# Fitting a nanobody to a pentapeptide repeat protein

A proline near the target's C terminus gave this site its character: the starting nanobody packed two CDR1 side chains against it and hydrogen-bonded to its backbone from CDR3. The target was a pentapeptide repeat-containing protein from Petrachloros mirabilis, or possibly one domain of it.

Target sequence: MPDASIFPFALPQRQPGPLATSPLQRLRESNQCPGCNLQGANLRDASLTRADLRNADLRNADLRNADLRDANLAGATLTGAQLSGTIMPDGLVHP

Starting nanobody (VHH): QVQLVESGGGLVQPGGSLRLSCAASGSISSFSVVGWYRQAPGEQRESVASMIGGDREGYADSVKGRFTISRDNAKNTVALQMNSLKPEDTAVYYCHAVGGLRGRSVHYWGQGTQVTVSS

The predicted pose of the binder on its target:
């Protein structure tokens, strides 16, 4: 009797590609991660000058002592992010 | 060109409250930072409160627990609720915003509103 559940390879497998690069790795390599999920990311001491982080999810990220001068944070969510010593886009060091 | 216009300053007794408002001609959701600075005569301008990105509030130690920043994207305004005011809070208060343009920050300033805390 035919078994309708026997299509072990009828569906194409997903191509490797953008899913092989994490949001954190993409940010480190390109300085661009708009809309990315960076929740809880370890960005301590990161050099993020001029980074594109529009609409990024940075909740609970560790950004202590990071450099965000000229970064674009429009729409980013930063609740719970650790910002002590971070240079903010306005040039101020966050306490 | 973005314009920022403050309102809500005035004279208040110690322990009183004021609410400052800043209306922006451009969308405030497009700024990396919005916030408030103040400057007393003969003093350096200092950051009082900020909103970083869409939601992260920051406060100077001298105002923590007394001042609250908020924003209303639909009304395109940012506000500073100032409670338990002290004479030391007397200053001109400035609305401030930072937006990105071609890999650099552009700073926008309002003209300021006077807050005077005196008996």
């Amino acid at each position: 009797m035919p078994d309708a559940s026997i299509f072990p390879f009828a569906l194409p497998q997903r191509q490797p590609g953008p899913l092989a690069t994490s949001p954190l790795q993409r940010l480190r390599e390109s300085n661009q991660c708009p809309g990315c999920n960076l929740q809880g990311a370890n960005l301590r001491d990161a050099s993020l000058t001029r980074a594109d982080l529009r609409n990024a999810d940075l909740r609970n990220a560790d950004l202590r002592n990071a450099d965000l001068r000229d970064a674009n944070l429009a729409g980013a969510t930063l609740t719970g992010a650790q910002l002590s010593g971070t240079i903010m886009p306005d040039g101020l060091v966050h306490p | 060109q973005v314009q920022l216009v403050e309102s809500g300053g005035g004279l208040v007794q110690p322990g009183g409250s004021l609410r400052l408002s800043c209306a922006a001609s451009g969308s405030i959701s497009s700024f990396s930072v919005v916030g408030w600075y103040r400057q007393a005569p003969g003093e350096q301008r200092e950051s009082v409160a900020s909103m970083i990105g869409g939601d992260r509030e920051g406060y100077a130690d001298s105002v923590k627990g007394r001042f609250t920043i908020s924003r209303d994207n639909a009304k395109n305004t940012v506000a500073l609720q100032m409670n338990s005011l002290k004479p030391e809070d007397t200053a001109v208060y400035y609305c401030h915003a930072v937006g990105g343009l071609r890999g650099r920050s552009v700073h926008y300033w309002g003209q300021g509103t006077q807050v005077t805390v005196s008996s």

All structures and binding effects here were computed, and only experiments could confirm them. Numbering runs sequentially along each chain rather than following an antibody scheme, and residues are the nanobody's unless marked as the target's. Each candidate was built on and compared with the working design, the best one up to that point.

## 1. Positions 32, 52 and 53

S32->A + I52->Y + G53->D was predicted to destabilize the complex severely. S32 had hydrogen-bonded to the backbone of target A71 and L73, and I52 had rested against target L78 and M88. No reliable pose emerged, so the missing serine hydroxyl and the added bulk in CDR2 were only possible causes.

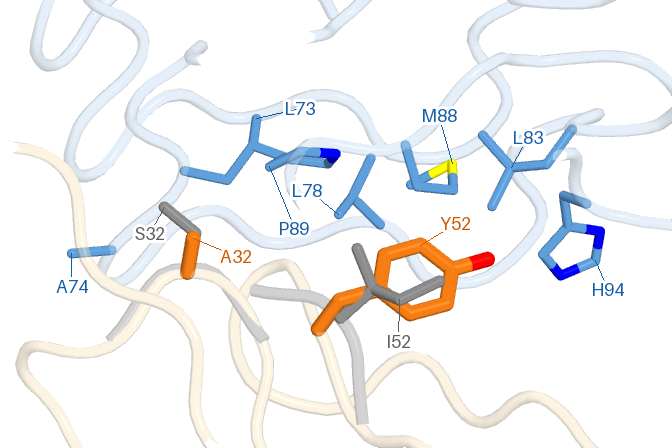
I52->Y and S32->A are laid onto the earlier pose near target L73, M88 and P89, with old side chains gray, new ones orange and target residues blue. In every panel, a dashed line is a polar contact in that particular model; some don't hold up in repeat predictions, and the text doesn't count them.

## 2. Positions 52, 105 and 107

The prediction for I52->Y + S105->Y + H107->K was a less stable complex. Y52 left target L78 and reached target P89 and D90, hydrogen-bonding to the latter. Y105 still bonded to target D70 but lost serine's bond to the target P89 backbone, while K107 let go of target D90. The whole pose shifted, bringing S47 to target D90 and L92 and taking S32 off target P89, apparently a poor trade.

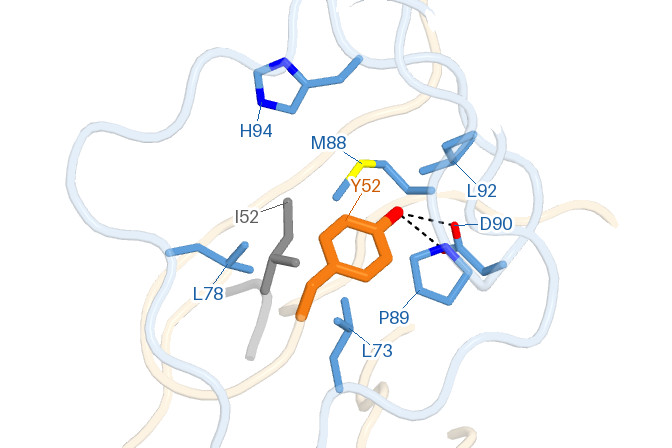
I52->Y is shown with target L78, M88, P89 and D90.

## 3. Positions 30, 53 and 55

A large destabilization was predicted for S30->I + G53->V + D55->T. D55 had hydrogen-bonded to target L78 and T79, and G53 had just grazed target L73, A76 and L78. A branched valine might have crowded that stretch, though no trustworthy pose was available to check.

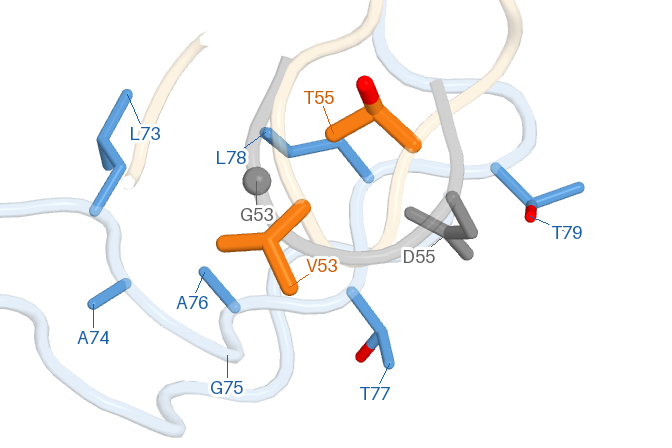
D55->T and G53->V are overlaid on the earlier pose beside target L73 through T79.

## 4. Positions 31, 33 and 53

Together, F31->L + V33->Y + G53->D were predicted to destabilize the complex greatly. V33 had sat against target P89, where tyrosine would need more room, and aspartate at 53 would put a charge near target L73 and L78. Either could have hurt, but the binding geometry was unresolved.

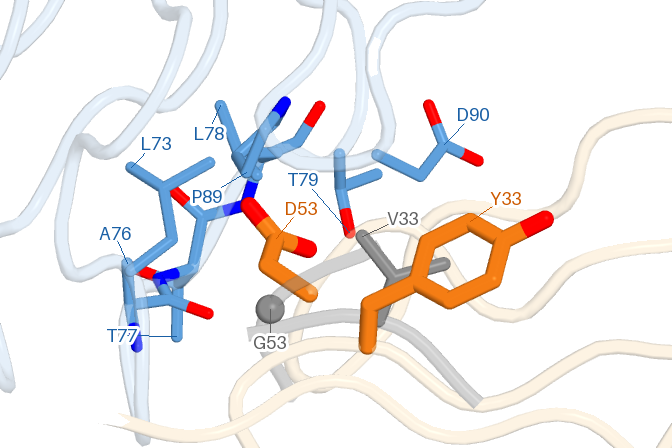
V33->Y and G53->D are placed on the earlier pose near target L73, L78 and P89.

## 5. Positions 30, 54 and 105

S30->D + G54->I + S105->R left predicted stability about unchanged, and the starting sequence stayed the working design. I54 kept the main-chain hydrogen bond to target A76 and added packing against target G75 and T77. R105 still touched target D70 but lacked serine's hydrogen bonds, and I52 slipped off target L78. Gains and losses may have cancelled.

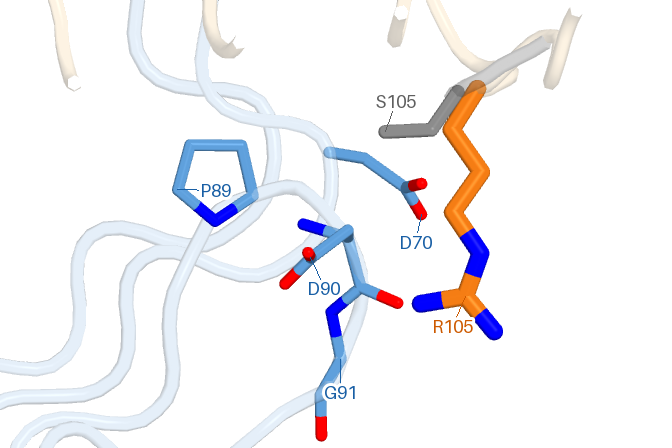
S105->R appears beside target D70, P89 and D90.

## 6. Positions 32, 53 and 103

With S32->L + G53->A + G103->P, predicted stability fell sharply, and no dependable pose was found. Leucine lacks the hydroxyl that S32 had offered the target backbone, while proline could have disrupted the main-chain bond from G103 to target R50. Again G53 was replaced alongside other residues, so its share was unknown.

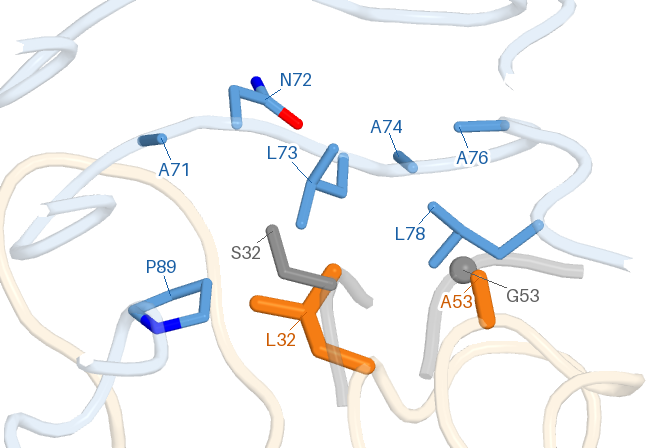
S32->L and G53->A are shown with target A71, L73, A76 and P89.

## 7. Positions 31, 56 and 98

F31->L + R56->Y + V98->H strongly destabilized the modelled complex. Y56 still lay against target L78 and L83, but exchanged arginine's bonds to the backbone of target L78 and A81 for one to target P95. H98 pressed against target P89 as well as D90, while S105 lost its bond to target P89 and its main-chain bond to target D70. The larger histidine may have crowded that serine.

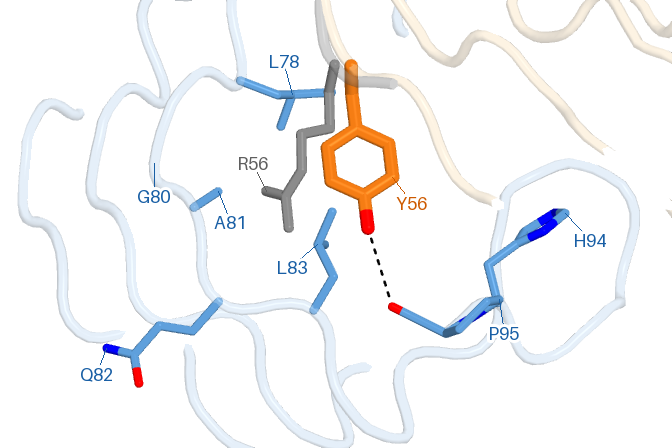
R56->Y is drawn among target L78, A81, L83 and P95.

## 8. Positions 54 and 100

G54->N + G100->R was predicted to stabilize the complex and became the working design. N54 preserved the main-chain bond to target A76, and both packed against target G75 and bonded to its backbone. Where G100 had made no lasting contact, R100 bonded to the backbone of target D70 and leaned on target N72. These additions seemingly outweighed the packing that I52 and D55 lost at target L78, although neither change was tested alone.

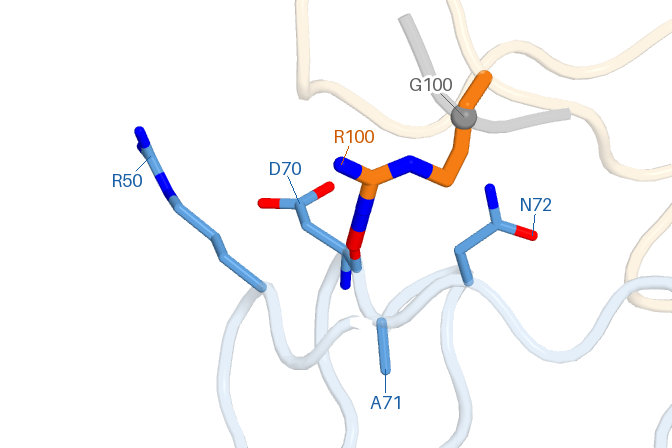
G100->R is shown near target R50, D70, A71 and N72.

## 9. Positions 58, 101 and 105

For G58->F + L101->R + S105->Y, the computed result was a much less stable complex. F58 gained contact with target L83 and H94, whereas R101 found no steady partner. Y105 lay against target D70 and P89 without serine's hydrogen bonds to them. That was the most visible cost, but the contacts did not clearly explain so large a drop.

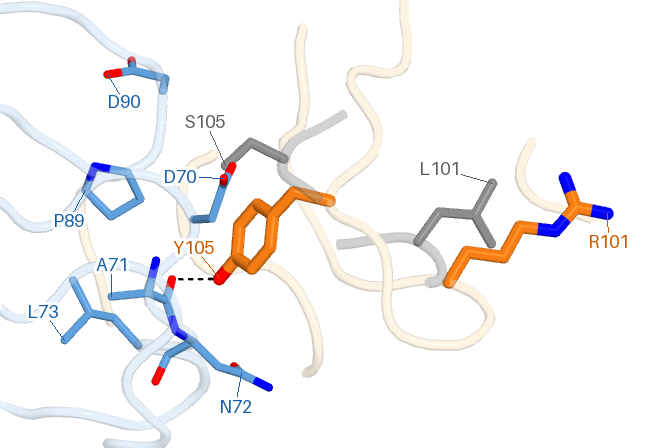
S105->Y and L101->R appear with target D70, N72, P89 and D90.

## 10. Positions 31 and 105

The pair F31->N + S105->G was predicted to destabilize the complex heavily, and it gave no credible pose. Glycine removed the hydroxyl from a residue that had linked target D70 and P89. F31 had only brushed target A74, so its role, if any, might have been to shape CDR1.

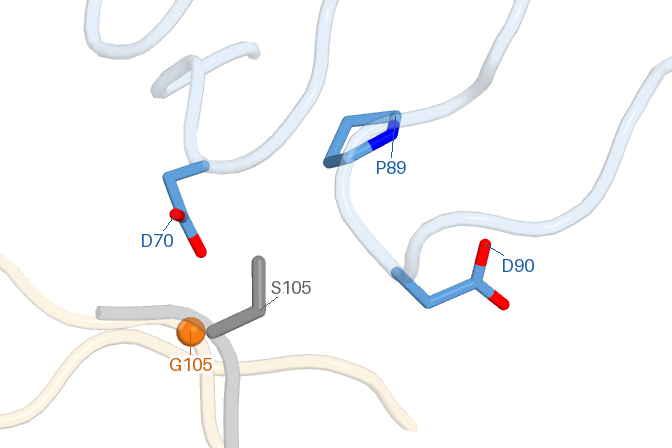
S105->G is superimposed on the earlier pose beside target D70, P89 and D90.

## 11. Positions 98, 102 and 105

V98->S + R102->G + S105->Y stabilized the predicted complex, and all three changes were carried forward. Y105 traded serine's hydrogen bonds for packing across target D70, P89 and D90. S98 largely withdrew from target D90, and position 102 had no steady contact before or after. Since Y105 had not reached target D90 in candidates 2 and 9, which kept V98, the smaller residue at 98 plausibly made room for the ring.

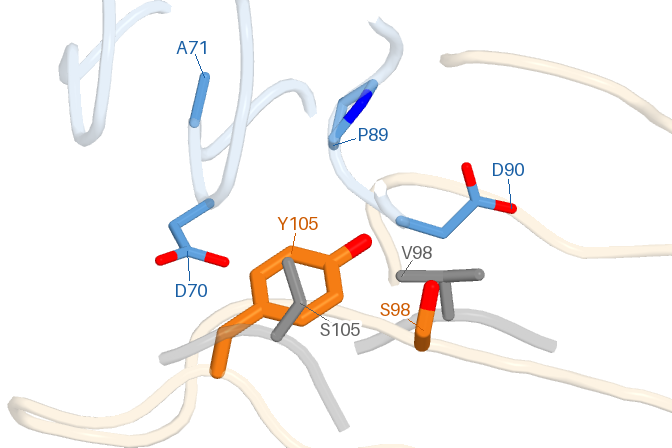
S105->Y and V98->S are drawn with target D70, P89 and D90.

## 12. Positions 31, 33 and 98

Predicted stability dropped steeply with F31->V + V33->G + S98->V. Glycine erased the packing of V33 against target P89 and D90, and the restored V98 hardly reached target D90. Y105 also lost target D90, consistent with competition between positions 98 and 105, and R100 came away from target N72. Thinner coverage around the proline probably contributed.

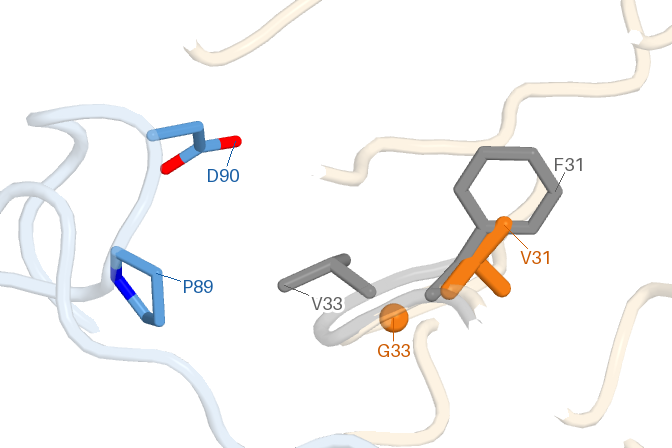
V33->G and F31->V are shown with target P89 and D90.

## 13. Positions 55, 56 and 98

D55->V + R56->D + S98->N was expected to destabilize the complex severely. Valine could not reproduce the side-chain hydrogen bonds from D55 to target L78 and T79. Aspartate lacked the reach and donor groups that R56 had used at the target A81 backbone. With no reliable pose, a loosened CDR2 remained an inference.

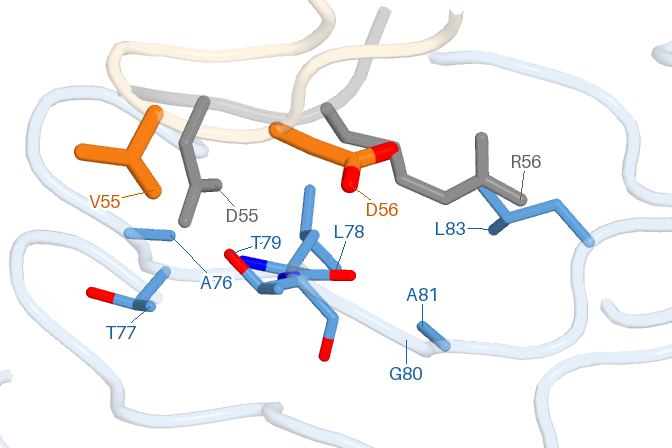
D55->V and R56->D appear alongside target L78, T79, A81 and L83.

## 14. Positions 31, 32 and 55

A major loss of predicted stability followed F31->D + S32->G + D55->L. The nanobody could not be placed with confidence. S32 and D55 had each bonded to the target backbone, around L73 and T79 respectively, and neither glycine nor leucine had a polar side chain to take over.

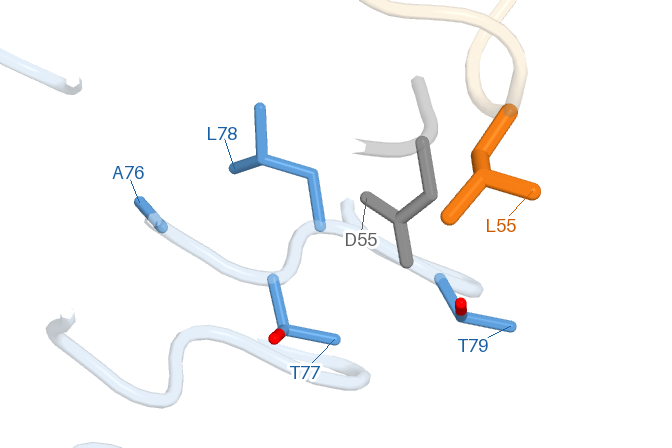
D55->L is shown beside target A76, T77, L78 and T79.

## 15. Positions 54, 102 and 105

The reversions N54->G + G102->R + Y105->S were predicted to destabilize the complex. G54 held the main-chain bond to target A76 but lost target G75, and D55 stopped packing against target T79. S105 bonded to target D70, which apparently did not make up for these losses and the tyrosine's broad contact. R102 had no steady partner.

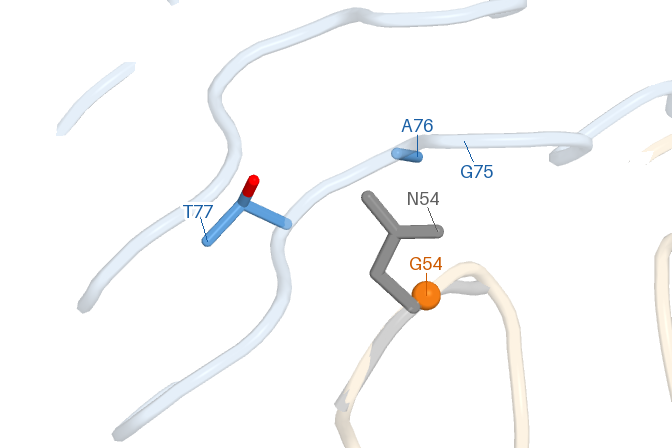
N54->G is drawn with target G75, A76 and T77.

## 16. Positions 54 and 105

N54->G + Y105->S also destabilized the modelled complex. As in candidate 15, the hold on target G75 and the ring's packing over target P89 and D90 disappeared. Keeping G102 did not rescue the design, which pointed to N54, Y105 or both as the useful residues.

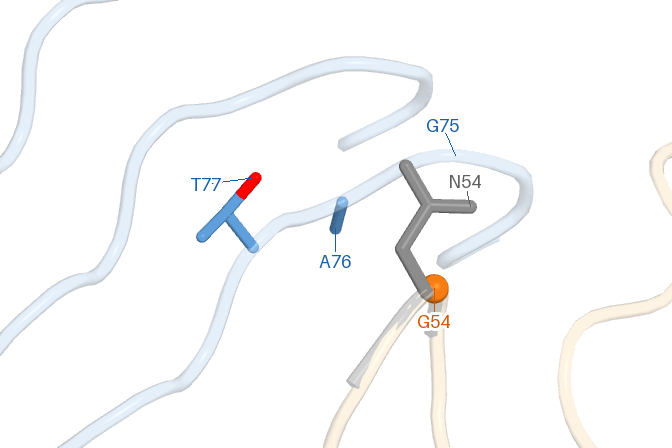
N54->G appears next to target G75 through T77.

## 17. Positions 28, 58 and 101

I28->L + G58->F + L101->R was predicted to stabilize the complex and became the working design. F58 met target H94, whose flat ring is a natural partner for phenylalanine. Neither L28 nor R101 made steady contact, so F58 was the likeliest contributor, though it was not isolated. Candidate 9 had also carried F58, R101 and Y105, but with I28, V98 and R102, so the surrounding sequence evidently mattered.

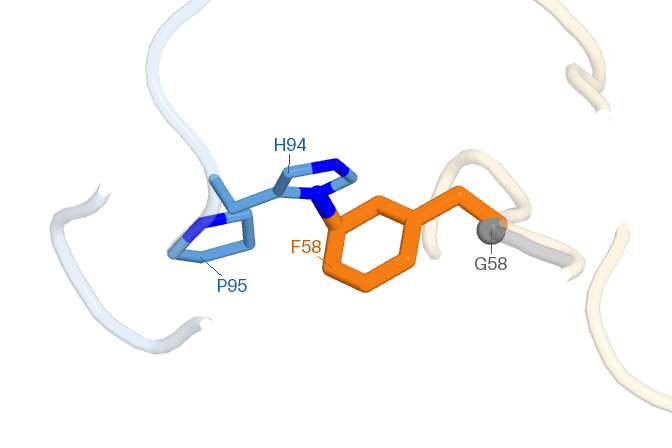
G58->F is shown with target H94 and P95.

## 18. Positions 56, 98 and 105

R56->W + S98->T + Y105->L made the predicted complex far less stable. W56 retained arginine's contacts and added target H94. L105, however, reached only target D70, leaving target P89 and D90, while T98 moved against target D90 and R100 lost packing at target D70 and A71. The visible damage lay in CDR3, although removing the charge at 56 might also have counted.

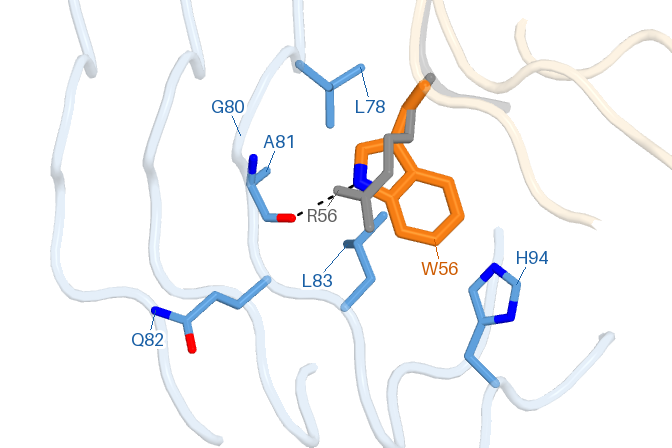
R56->W is drawn among target L78, A81, L83 and H94.

## The resulting design

Candidate 17 was the best overall, with a confidently modelled interface and a complex predicted to be far more stable than the starting one. It carried I28->L + G54->N + G58->F + V98->S + G100->R + L101->R + R102->G + S105->Y.

Final sequence: QVQLVESGGGLVQPGGSLRLSCAASGSLSSFSVVGWYRQAPGEQRESVASMIGNDREFYADSVKGRFTISRDNAKNTVALQMNSLKPEDTAVYYCHASGRRGGRYVHYWGQGTQVTVSS

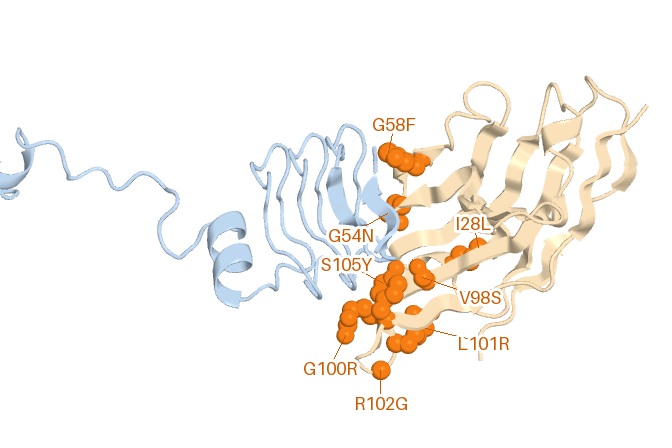
The final complex is shown with the target pale blue, the nanobody pale orange and the side chains that differ from the start as orange spheres.

## What this target wants

The predictions favored polar side chains that could hydrogen-bond to the target's exposed backbone: S32 at target A71 and L73, N54 at target G75, D55 at target L78 and T79, R56 at target A81, and R100 at target D70. R100 was accommodated despite the like charge of target R50 nearby.

They also favored broad packing around target P89 and D90, supplied by V33, H107 and an aromatic Y105, with the tyrosine apparently needing a small neighbor such as S98. Hydrophobic I52 against target M88 and aromatic F58 against target H94 completed the surface.

The predictions argued against enlarging G53, putting tyrosine at 52, or replacing F31, S32, V33, D55 or R56. Those changes always came in combinations, so each is a warning rather than a proven rule.